Interviewer: The target is a bacterial uroporphyrinogen III decarboxylase. What is the site like?

Designer: It is a mostly helical surface where tyrosines and leucines lie among charged side chains. A 79-residue minibinder faces it with a four-stranded sheet. All structures and binding outcomes here are computed rather than measured.

Interviewer: The target sequence is: MVYATAGRSQPEYRKLKEKYSLFDITHQPELCAYVTHLPVDNYHTDAAILYKDIMTPLKPIGVDVEIKSGIGPVIHNPIKTIQDVEKLSQIDPERDVPYVLDTIKLLTEEKLNVPLIGFTGAPFTLASYMIEGGPSKNYNFTKAMMYRDEATWFCFNESFSRCIC

The starting binder, our first baseline, is: SNHYVEVKYDGDDPELLEKLQEIAKKATDDNFDDVVDELYDYLKENKDEIEGLVIVRAKDSNGKKRYIVFHPGRLIRFR

The two are predicted to dock like this:
């Protein structure tokens, strides 16, 4: 049995993506709720995974991120020092991501019969993007920080967790 | 006066859009839920002939919201 899966695994999602971007879907709460509910409808999964861009909290907390075709996310202000960490802000969901709150409201008020899992993303993946300035195969800057600048590494992880919660 | 029923359609059938908007324009505070149900029934009855995404966004004068999403092979009504 499928415990949970993301809506983007579903054929209806792939069809929708032919005309609509991730931004378009996430900023229309009814579409976002539709995609979130797809695996529950199709496979009767035991939970629903909230459809969202894992990058959603980055701009609100002060990360200058751009999605470049063929490359993926590019971060223009990567984290290198504690001073960079200190510049991060805490997200305010009502101010910064009201569309996420609207999607959750639609799901919980309408007919979702299974738990809704708020996908917080892969913490290491997001952390590595912020340190590397984008996707990386080897994580050279991330590893250097982890092993050679532990103060910055722990400060960043603690602050980042607070900023995106 | 403070209600609305909006129809978004991304396909190439102007007669379908005109029909959906014709139904949507019937909405008043007294028949709001009936109009949304009529839109739902129309999409359901014609599902095999509709190509494209249809989104209905509706809000009555009390702030109650209703939504319909039609995507070929799928019809969902939010309350």
């Amino acid at each position: 049995m499928v415990y949970a899966t993301a809506g983007r695994s579903q054929p209806e999602y792939r069809k929708l993506k032919e005309k609509y971007s991730l931004f378009d879907i996430t900023h229309q709460p009814e579409l976002c709720a539709y995609v979130t509910h797809l695996p529950v409808d199709n496979y009767h999964t035991d939970a629903a995974i909230l459809y969202k861009d894992i990058m959603t909290p980055l701009k609100p907390i002060g990360v200058d991120v751009e999605i470049k075709s063929g490359i993926g996310p590019v971060i223009h202000n990567p984290i290198k020092t504690i001073q960079d960490v200190e510049k991060l802000s805490q997200i305010d969901p009502e101010r910064d991501v009201p569309y996420v709150l609207d999607t959750i409201k639609l799901l919980t008020e309408e007919k979702l019969n299974v738990p809704l899992i708020g996908f917080t993303g892969a913490p290491f993946t997001l952390a590595s993007y912020m340190i590397e300035g984008g996707p990386s195969k080897n994580y050279n800057f991330t590893k250097a920080m982890m092993y050679r600048d532990e103060a910055t590494w722990f400060c960043f992880n603690e602050s980042f967790s607070r900023c995106i919660c | 006066s403070n209600h609305y029923v909006e129809v978004k359609y991304d396909g190439d059938d102007p007669e379908l859009l005109e029909k959906l908007q014709e139904i949507a324009k019937k909405a008043t505070d007294d028949n709001f839920d009936d109009v949304v149900d009529e839109l739902y029934d129309y999409l359901k009855e014609n599902k095999d002939e509709i190509e494209g995404l249809v989104i209905v966004r509706a809000k009555d004068s009390n702030g109650k919201k209703r939504y319909i999403v039609f995507h070929p092979g799928r019809l969902i009504r939010f309350r």

We begin with Lys8→Thr/Asp10→Met/His71→Trp. On strand 1, Lys8 hydrogen-bonds to target Gln28, and Asp10 engages target Lys19 and Tyr20. On strand 3, His71 rests against target Glu12, Lys15, Leu16 and Tyr34. Does this step reduce binding?

Designer: Yes, it reduces predicted binding, so the baseline stays. No reliable pose emerges. Lost polar contacts or tryptophan's bulk could be responsible.

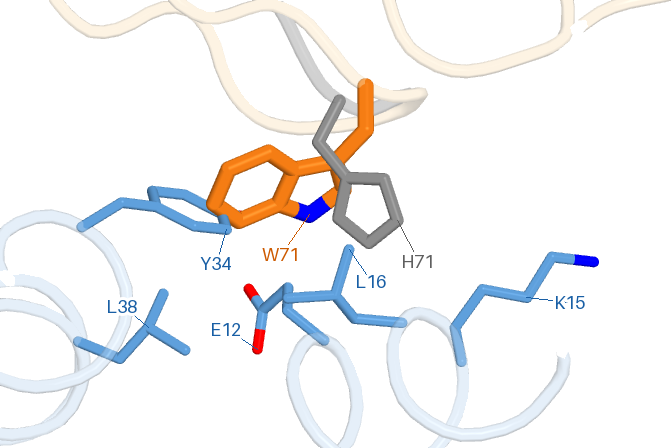
His71→Trp is overlaid on the baseline pose, with the old side chain gray, the new one orange, and target Glu12, Lys15, Leu16 and Tyr34 blue. The close-ups each come from a single predicted structure, whose polar contacts are dashed; only those that persist from model to model count as bonds in the text.

Interviewer: Next is Ile55→Trp/Arg57→Val/Arg74→Gly. On strand 2, Ile55 touches target Leu31 and Arg57 pairs with target Glu30. On strand 4, Arg74 forms salt bridges with target Glu12 and Asp41. True or false: this variant would outperform the baseline.

Designer: False, it is predicted to underperform. Its placement is uncertain, but removing both arginines plausibly costs attraction to those acidic residues.

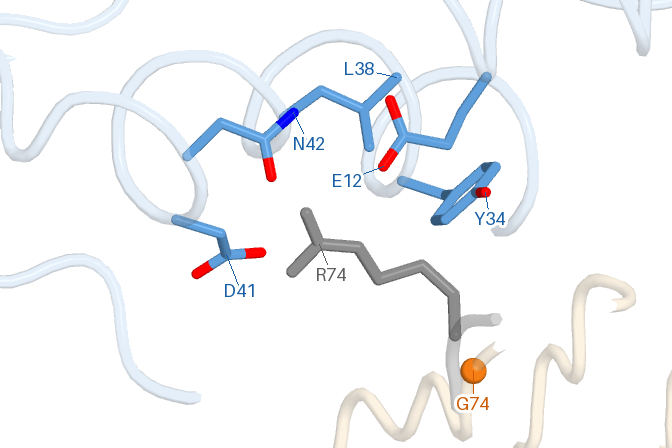
Arg74→Gly is overlaid on the baseline pose beside target Glu12, Tyr34, Asp41 and Asn42.

Interviewer: Consider His71→Phe/Ile76→Met. His71 hydrogen-bonds to target Tyr34, which Ile76 also touches from strand 4. Does this reduce affinity?

Designer: No, predicted affinity seems to increase greatly, and both swaps enter the baseline. Phe71 settles against target Lys15, Leu16, Lys19 and Tyr20, while Met76 spans target Tyr34, His37, Leu38 and Lys111. The binder's tail also gains backbone hydrogen bonds with target Glu110 and Lys111. A nonpolar ring probably suits the leucine and the lysines' hydrocarbon stems, and flexible methionine reaches farther than isoleucine. Neither swap can take the credit alone.

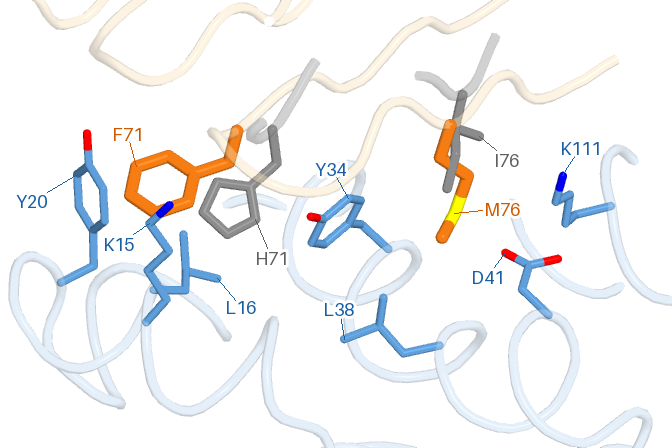
His71→Phe/Ile76→Met is shown with target Lys15, Leu16, Tyr20, Tyr34, Leu38 and Lys111.

Interviewer: Now Ile55→Tyr/Phe71→Gln/Arg74→Val. In this baseline, Ile55 touches target Glu30, Phe71 covers the patch around target Leu16, and Arg74 meets target Glu12, Tyr34 and Asn42. Is binding tightened or loosened?

Designer: Greatly loosened, by the look of the prediction. Without a dependable pose, I can only suggest that glutamine replaces the ring's packing poorly and valine cannot supply arginine's polar contacts.

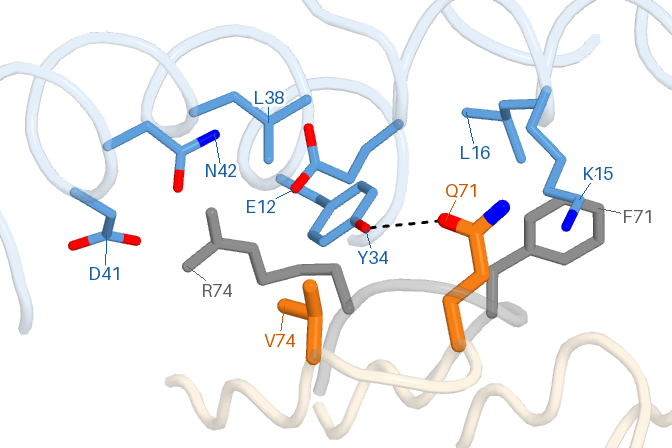
Phe71→Gln/Arg74→Val is shown with target Glu12, Lys15, Leu16, Tyr34 and Asn42.

Interviewer: Take Ile55→Arg/Pro72→Asp/Arg79→Asn. Ile55 lies against target Glu30, while loop residues Pro72 and Arg79 make backbone hydrogen bonds with target Lys15 and Glu110, respectively. How does this stack up against the baseline?

Designer: Ahead of it on predicted binding, so all three swaps carry forward. Arg55 forms a salt bridge with target Glu30, hydrogen-bonds to Gln28 and leans on Leu31. Asp72 pairs with target Lys15, while Asn79 makes little contact. Binder Lys64 gains a salt bridge to target Glu110, although binder Arg74 loses its bridge to target Glu12 and binder Lys8 its bond to target Gln28. Better charge matching at positions 55 and 72 may explain the net gain.

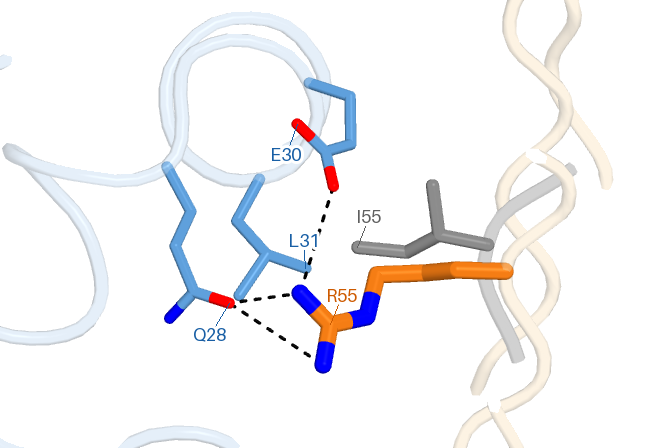
Ile55→Arg is shown with target Gln28, Glu30 and Leu31.

Interviewer: Next comes Asp10→Glu/Asp72→Ala/Phe78→Val. Asp10 hydrogen-bonds to target Tyr20, Asp72 pairs with target Lys15, and Phe78 on strand 4 nestles among target Ala33, Tyr34, Leu106 and Lys111. Does this reduce binding?

Designer: Yes, predicted binding falls sharply. The pose is unresolved, but valine probably underfills the ring's space, and alanine cannot keep the salt bridge.

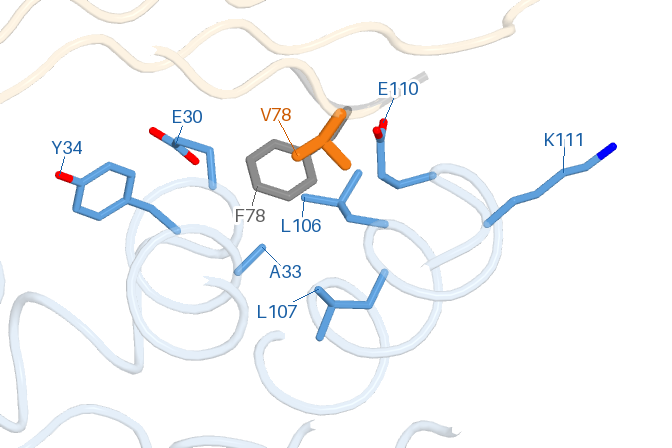
Phe78→Val is shown with target Ala33, Tyr34, Leu106 and Lys111.

Interviewer: Now Asp72→Tyr/Arg74→Lys/Arg77→Trp. Asp72 touches target Glu12 and Lys15, Arg74 meets target Tyr34, Asp41 and Asn42, and Arg77 on strand 4 has a backbone hydrogen bond with target Lys111. True or false: this would outperform the baseline.

Designer: False, it is expected to underperform by a wide margin. Tyr72 reaches target Lys19 and Trp77 lodges near target Ala33 and Leu106, but Lys74 only grazes the surface. The binder shifts, losing the salt bridges from its Arg55 and Lys64. The new rings may find contacts at the expense of the existing fit.

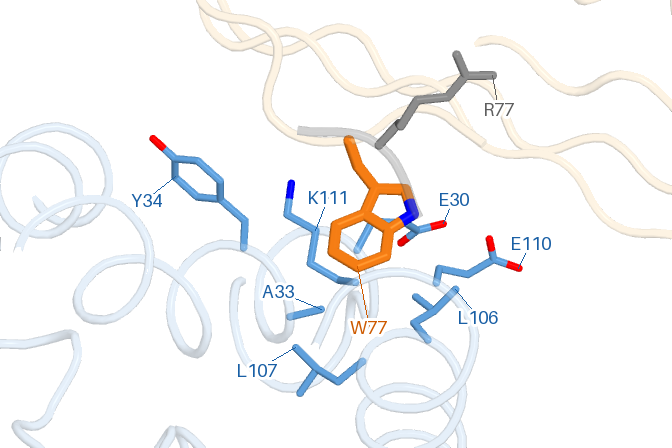
Arg77→Trp is shown with target Ala33, Leu106, Glu110 and Lys111.

Interviewer: What about Arg55→Ile/Val69→Met? Arg55 engages target Gln28, Glu30 and Leu31, and Val69 on strand 3 sits against target Glu30 and Tyr34. Does this reduce affinity?

Designer: Yes, computed affinity seems to drop steeply, with no trustworthy pose. Restoring isoleucine removes a charge partner for target Glu30, but methionine might also crowd the interface, so the step does not isolate Arg55.

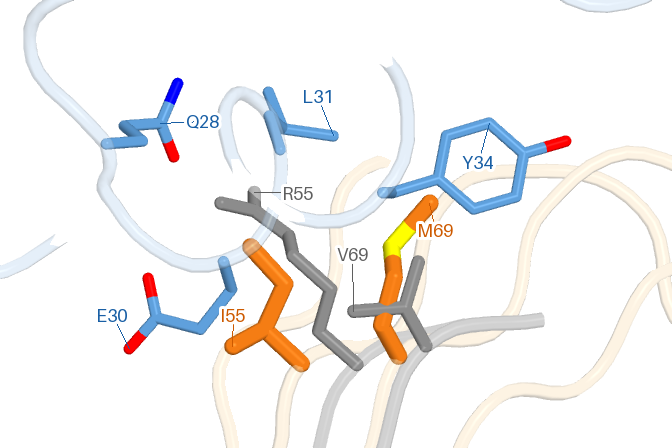
Arg55→Ile/Val69→Met is shown with target Gln28, Glu30, Leu31 and Tyr34.

Interviewer: Consider Arg74→Ser/Met76→Trp/Asn79→Arg. Arg74 hydrogen-bonds to target Asn42, Met76 lies along target Tyr34, His37 and Leu38, and Asn79 just brushes target Leu106, Glu109 and Glu110. Is binding tightened or loosened?

Designer: Much loosened, going by the prediction. Ser74 hydrogen-bonds to target Tyr34, and Arg79 forms salt bridges with target Glu109 and Glu110. Trp76, however, meets target Ala33 and Lys111 in place of His37 and Leu38. The added polar contacts apparently cannot repay what is lost.

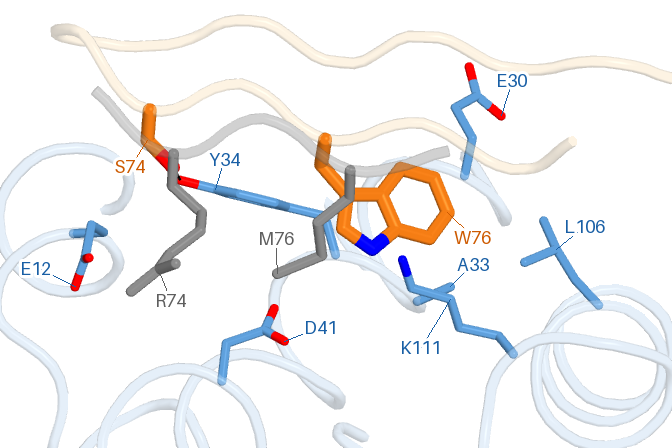
Arg74→Ser/Met76→Trp is shown with target Ala33, Tyr34, Asp41 and Lys111.

Interviewer: Next is Met76→Phe/Phe78→Arg. Both old side chains touch target Tyr34, with Met76 extending to target Leu38 and Phe78 to target Leu106. How does this compare with the baseline?

Designer: Far behind it on modelled binding. Phe76 picks up target Ala33 and Leu106 but leaves Leu38. Arg78 pairs with target Glu110, while binder Lys64 loses that same partner. This looks like trading one salt bridge for another while giving up aromatic packing at position 78.

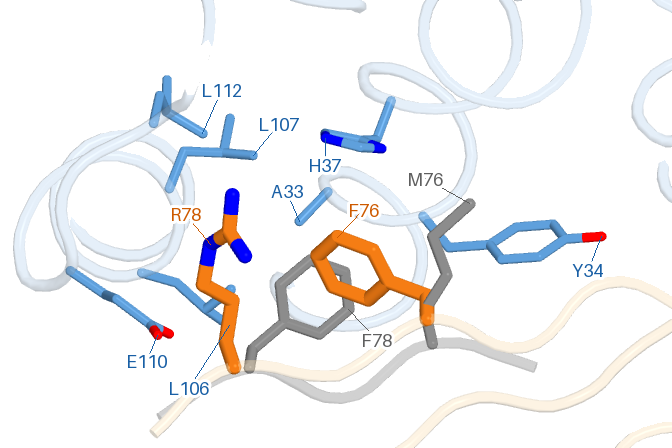
Met76→Phe/Phe78→Arg is shown with target Ala33, Tyr34, His37, Leu106 and Glu110.

Interviewer: Now Asp10→Leu/Arg57→Gln/Arg77→Lys. The old residues bond with target Tyr20, Glu30 and Lys111, respectively. Does this reduce binding?

Designer: Yes, the predicted reduction is large. Leu10 touches target Tyr20 without a hydrogen bond, Gln57 offers target Glu30 a hydrogen bond instead of a salt bridge, and Lys77 scarcely reaches target Lys111. These modest losses may add up.

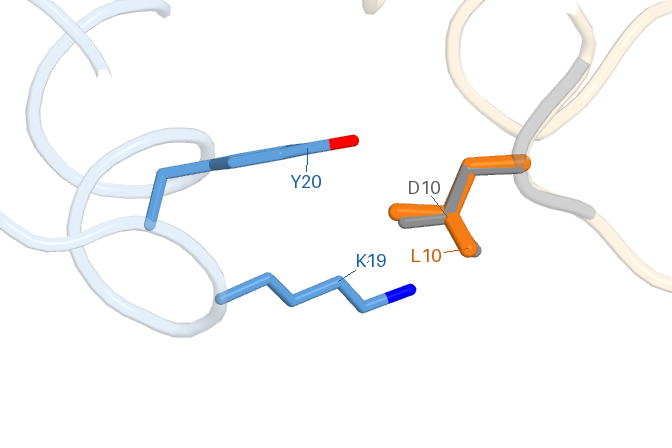
Asp10→Leu is shown with target Lys19 and Tyr20.

Interviewer: Take Arg55→Lys/Tyr67→Arg/Arg74→His. Arg55 bonds with target Gln28 and Glu30, Tyr67 on strand 3 rests on target Glu30 and Leu106, and Arg74 reaches target Asn42. True or false: this would outperform the baseline.

Designer: False, it is predicted to underperform badly, and its placement is unclear. Lysine keeps the charge but lacks arginine's broad hydrogen-bonding head, and histidine is shorter. Either could matter, as could losing the tyrosine ring.

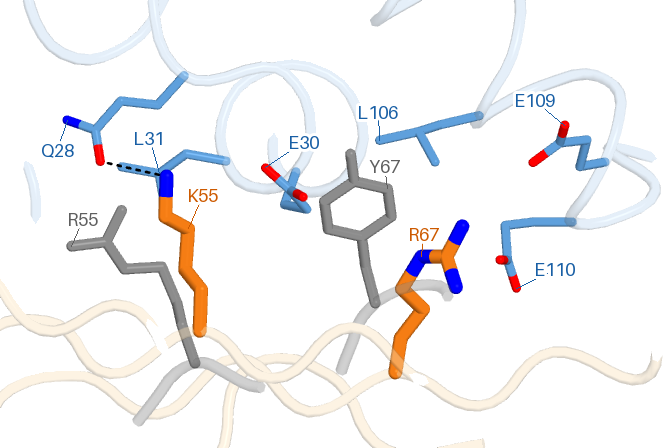
Arg55→Lys/Tyr67→Arg is shown with target Gln28, Glu30, Leu31 and Leu106.

Interviewer: Then Arg57→Asn/Tyr67→Arg/Met76→His. Arg57 and Tyr67 both contact target Glu30, and Met76 covers target Tyr34, His37 and Leu38. Does this reduce affinity?

Designer: Yes, predicted affinity seems to decrease. Asn57 hardly reaches target Glu30, though Arg67 now pairs with it. His76 hydrogen-bonds to target Asp41 but leaves Leu38, and binder Lys64 and Arg77 lose their bonds to the target. The compensation is probably only partial.

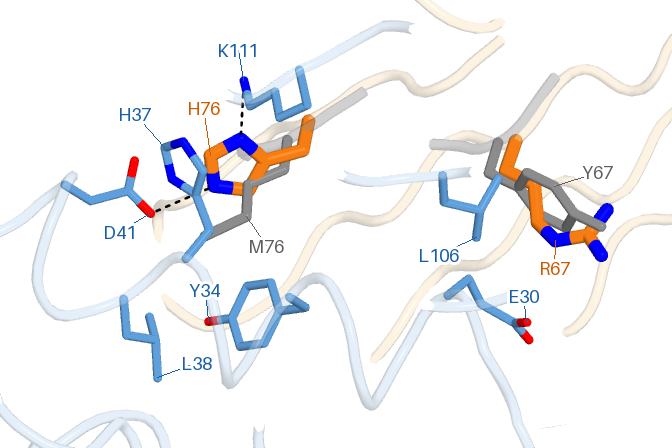
Tyr67→Arg/Met76→His is shown with target Glu30, Tyr34, His37, Asp41 and Leu106.

Interviewer: Consider Phe71→Ala/Arg77→Gly/Asn79→Ser. Phe71 lies against target Lys15 and Leu16, Arg77 has its backbone bond with target Lys111, and Asn79 skims the site's edge. Is binding tightened or loosened?

Designer: Greatly loosened, as modelled, and no pose is convincing. Alanine probably leaves the ring's patch uncovered, and glycine may make strand 4 less stable.

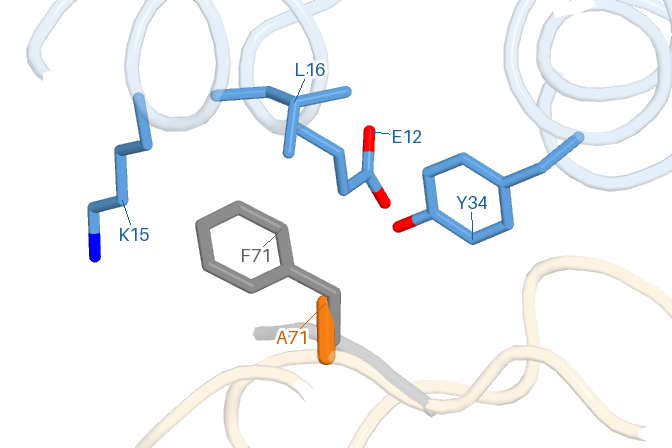
Phe71→Ala is overlaid on the baseline pose beside target Glu12, Lys15, Leu16 and Tyr34.

Interviewer: Now Asp10→Met/Arg77→Glu. The old residues hydrogen-bond with target Tyr20 and Lys111, respectively. How does this stack up against the baseline?

Designer: Far behind it in predicted binding. Met10 touches target Tyr20 without the hydrogen bond, Glu77 makes only glancing contact with target Lys111, and binder Lys64 loses its salt bridge. Added negative charge may suit the region around target Glu110 poorly, but the contacts do not fully explain so large a drop.

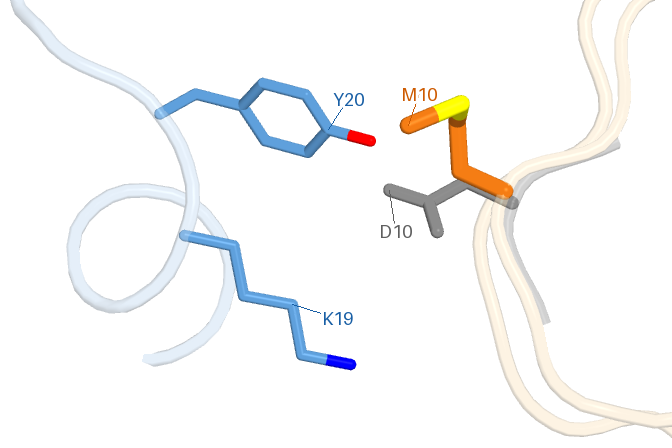
Asp10→Met is shown with target Lys19 and Tyr20.

Interviewer: Which design comes out best overall?

Designer: The one carrying Ile55→Arg/His71→Phe/Pro72→Asp/Ile76→Met/Arg79→Asn. Its predicted binding is far better than the starting binder's, and its interface is modelled with confidence.

Its sequence is: SNHYVEVKYDGDDPELLEKLQEIAKKATDDNFDDVVDELYDYLKENKDEIEGLVRVRAKDSNGKKRYIVFFDGRLMRFN

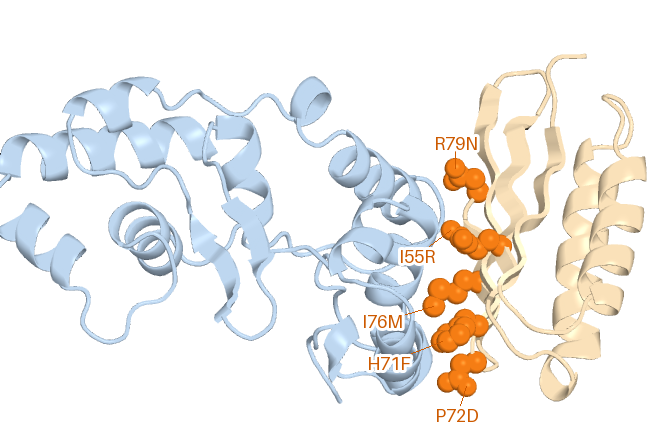
The final complex shows the target in pale blue and the binder in pale orange, with side chains that differ from the start as orange spheres.

Interviewer: What does this target want from a binder?

Designer: The predictions favor a fitted nonpolar center around target Tyr34. Binder Phe71 covers target Leu16, flexible Met76 reaches target His37 and Leu38, and Phe78 sits by target Ala33 and Leu106, with binder Tyr67 and Val69 alongside.

Around that center, they favor matched polar partners: arginines at binder positions 55 and 57 for target Glu30, aspartate at 72 for target Lys15, lysine at 64 for target Glu110, aspartate at 10 for target Tyr20, and a long arginine at 74 for target Asn42. Keeping binder Arg77 goes with a backbone bond to target Lys111.

Because the swaps come in groups, each preference is an inference. With that caution, the predictions argue against shrinking the binder's phenylalanines or making them polar, putting rings at position 76, shortening its interface arginines, or gaining a salt bridge at the edge by sacrificing packing in the center.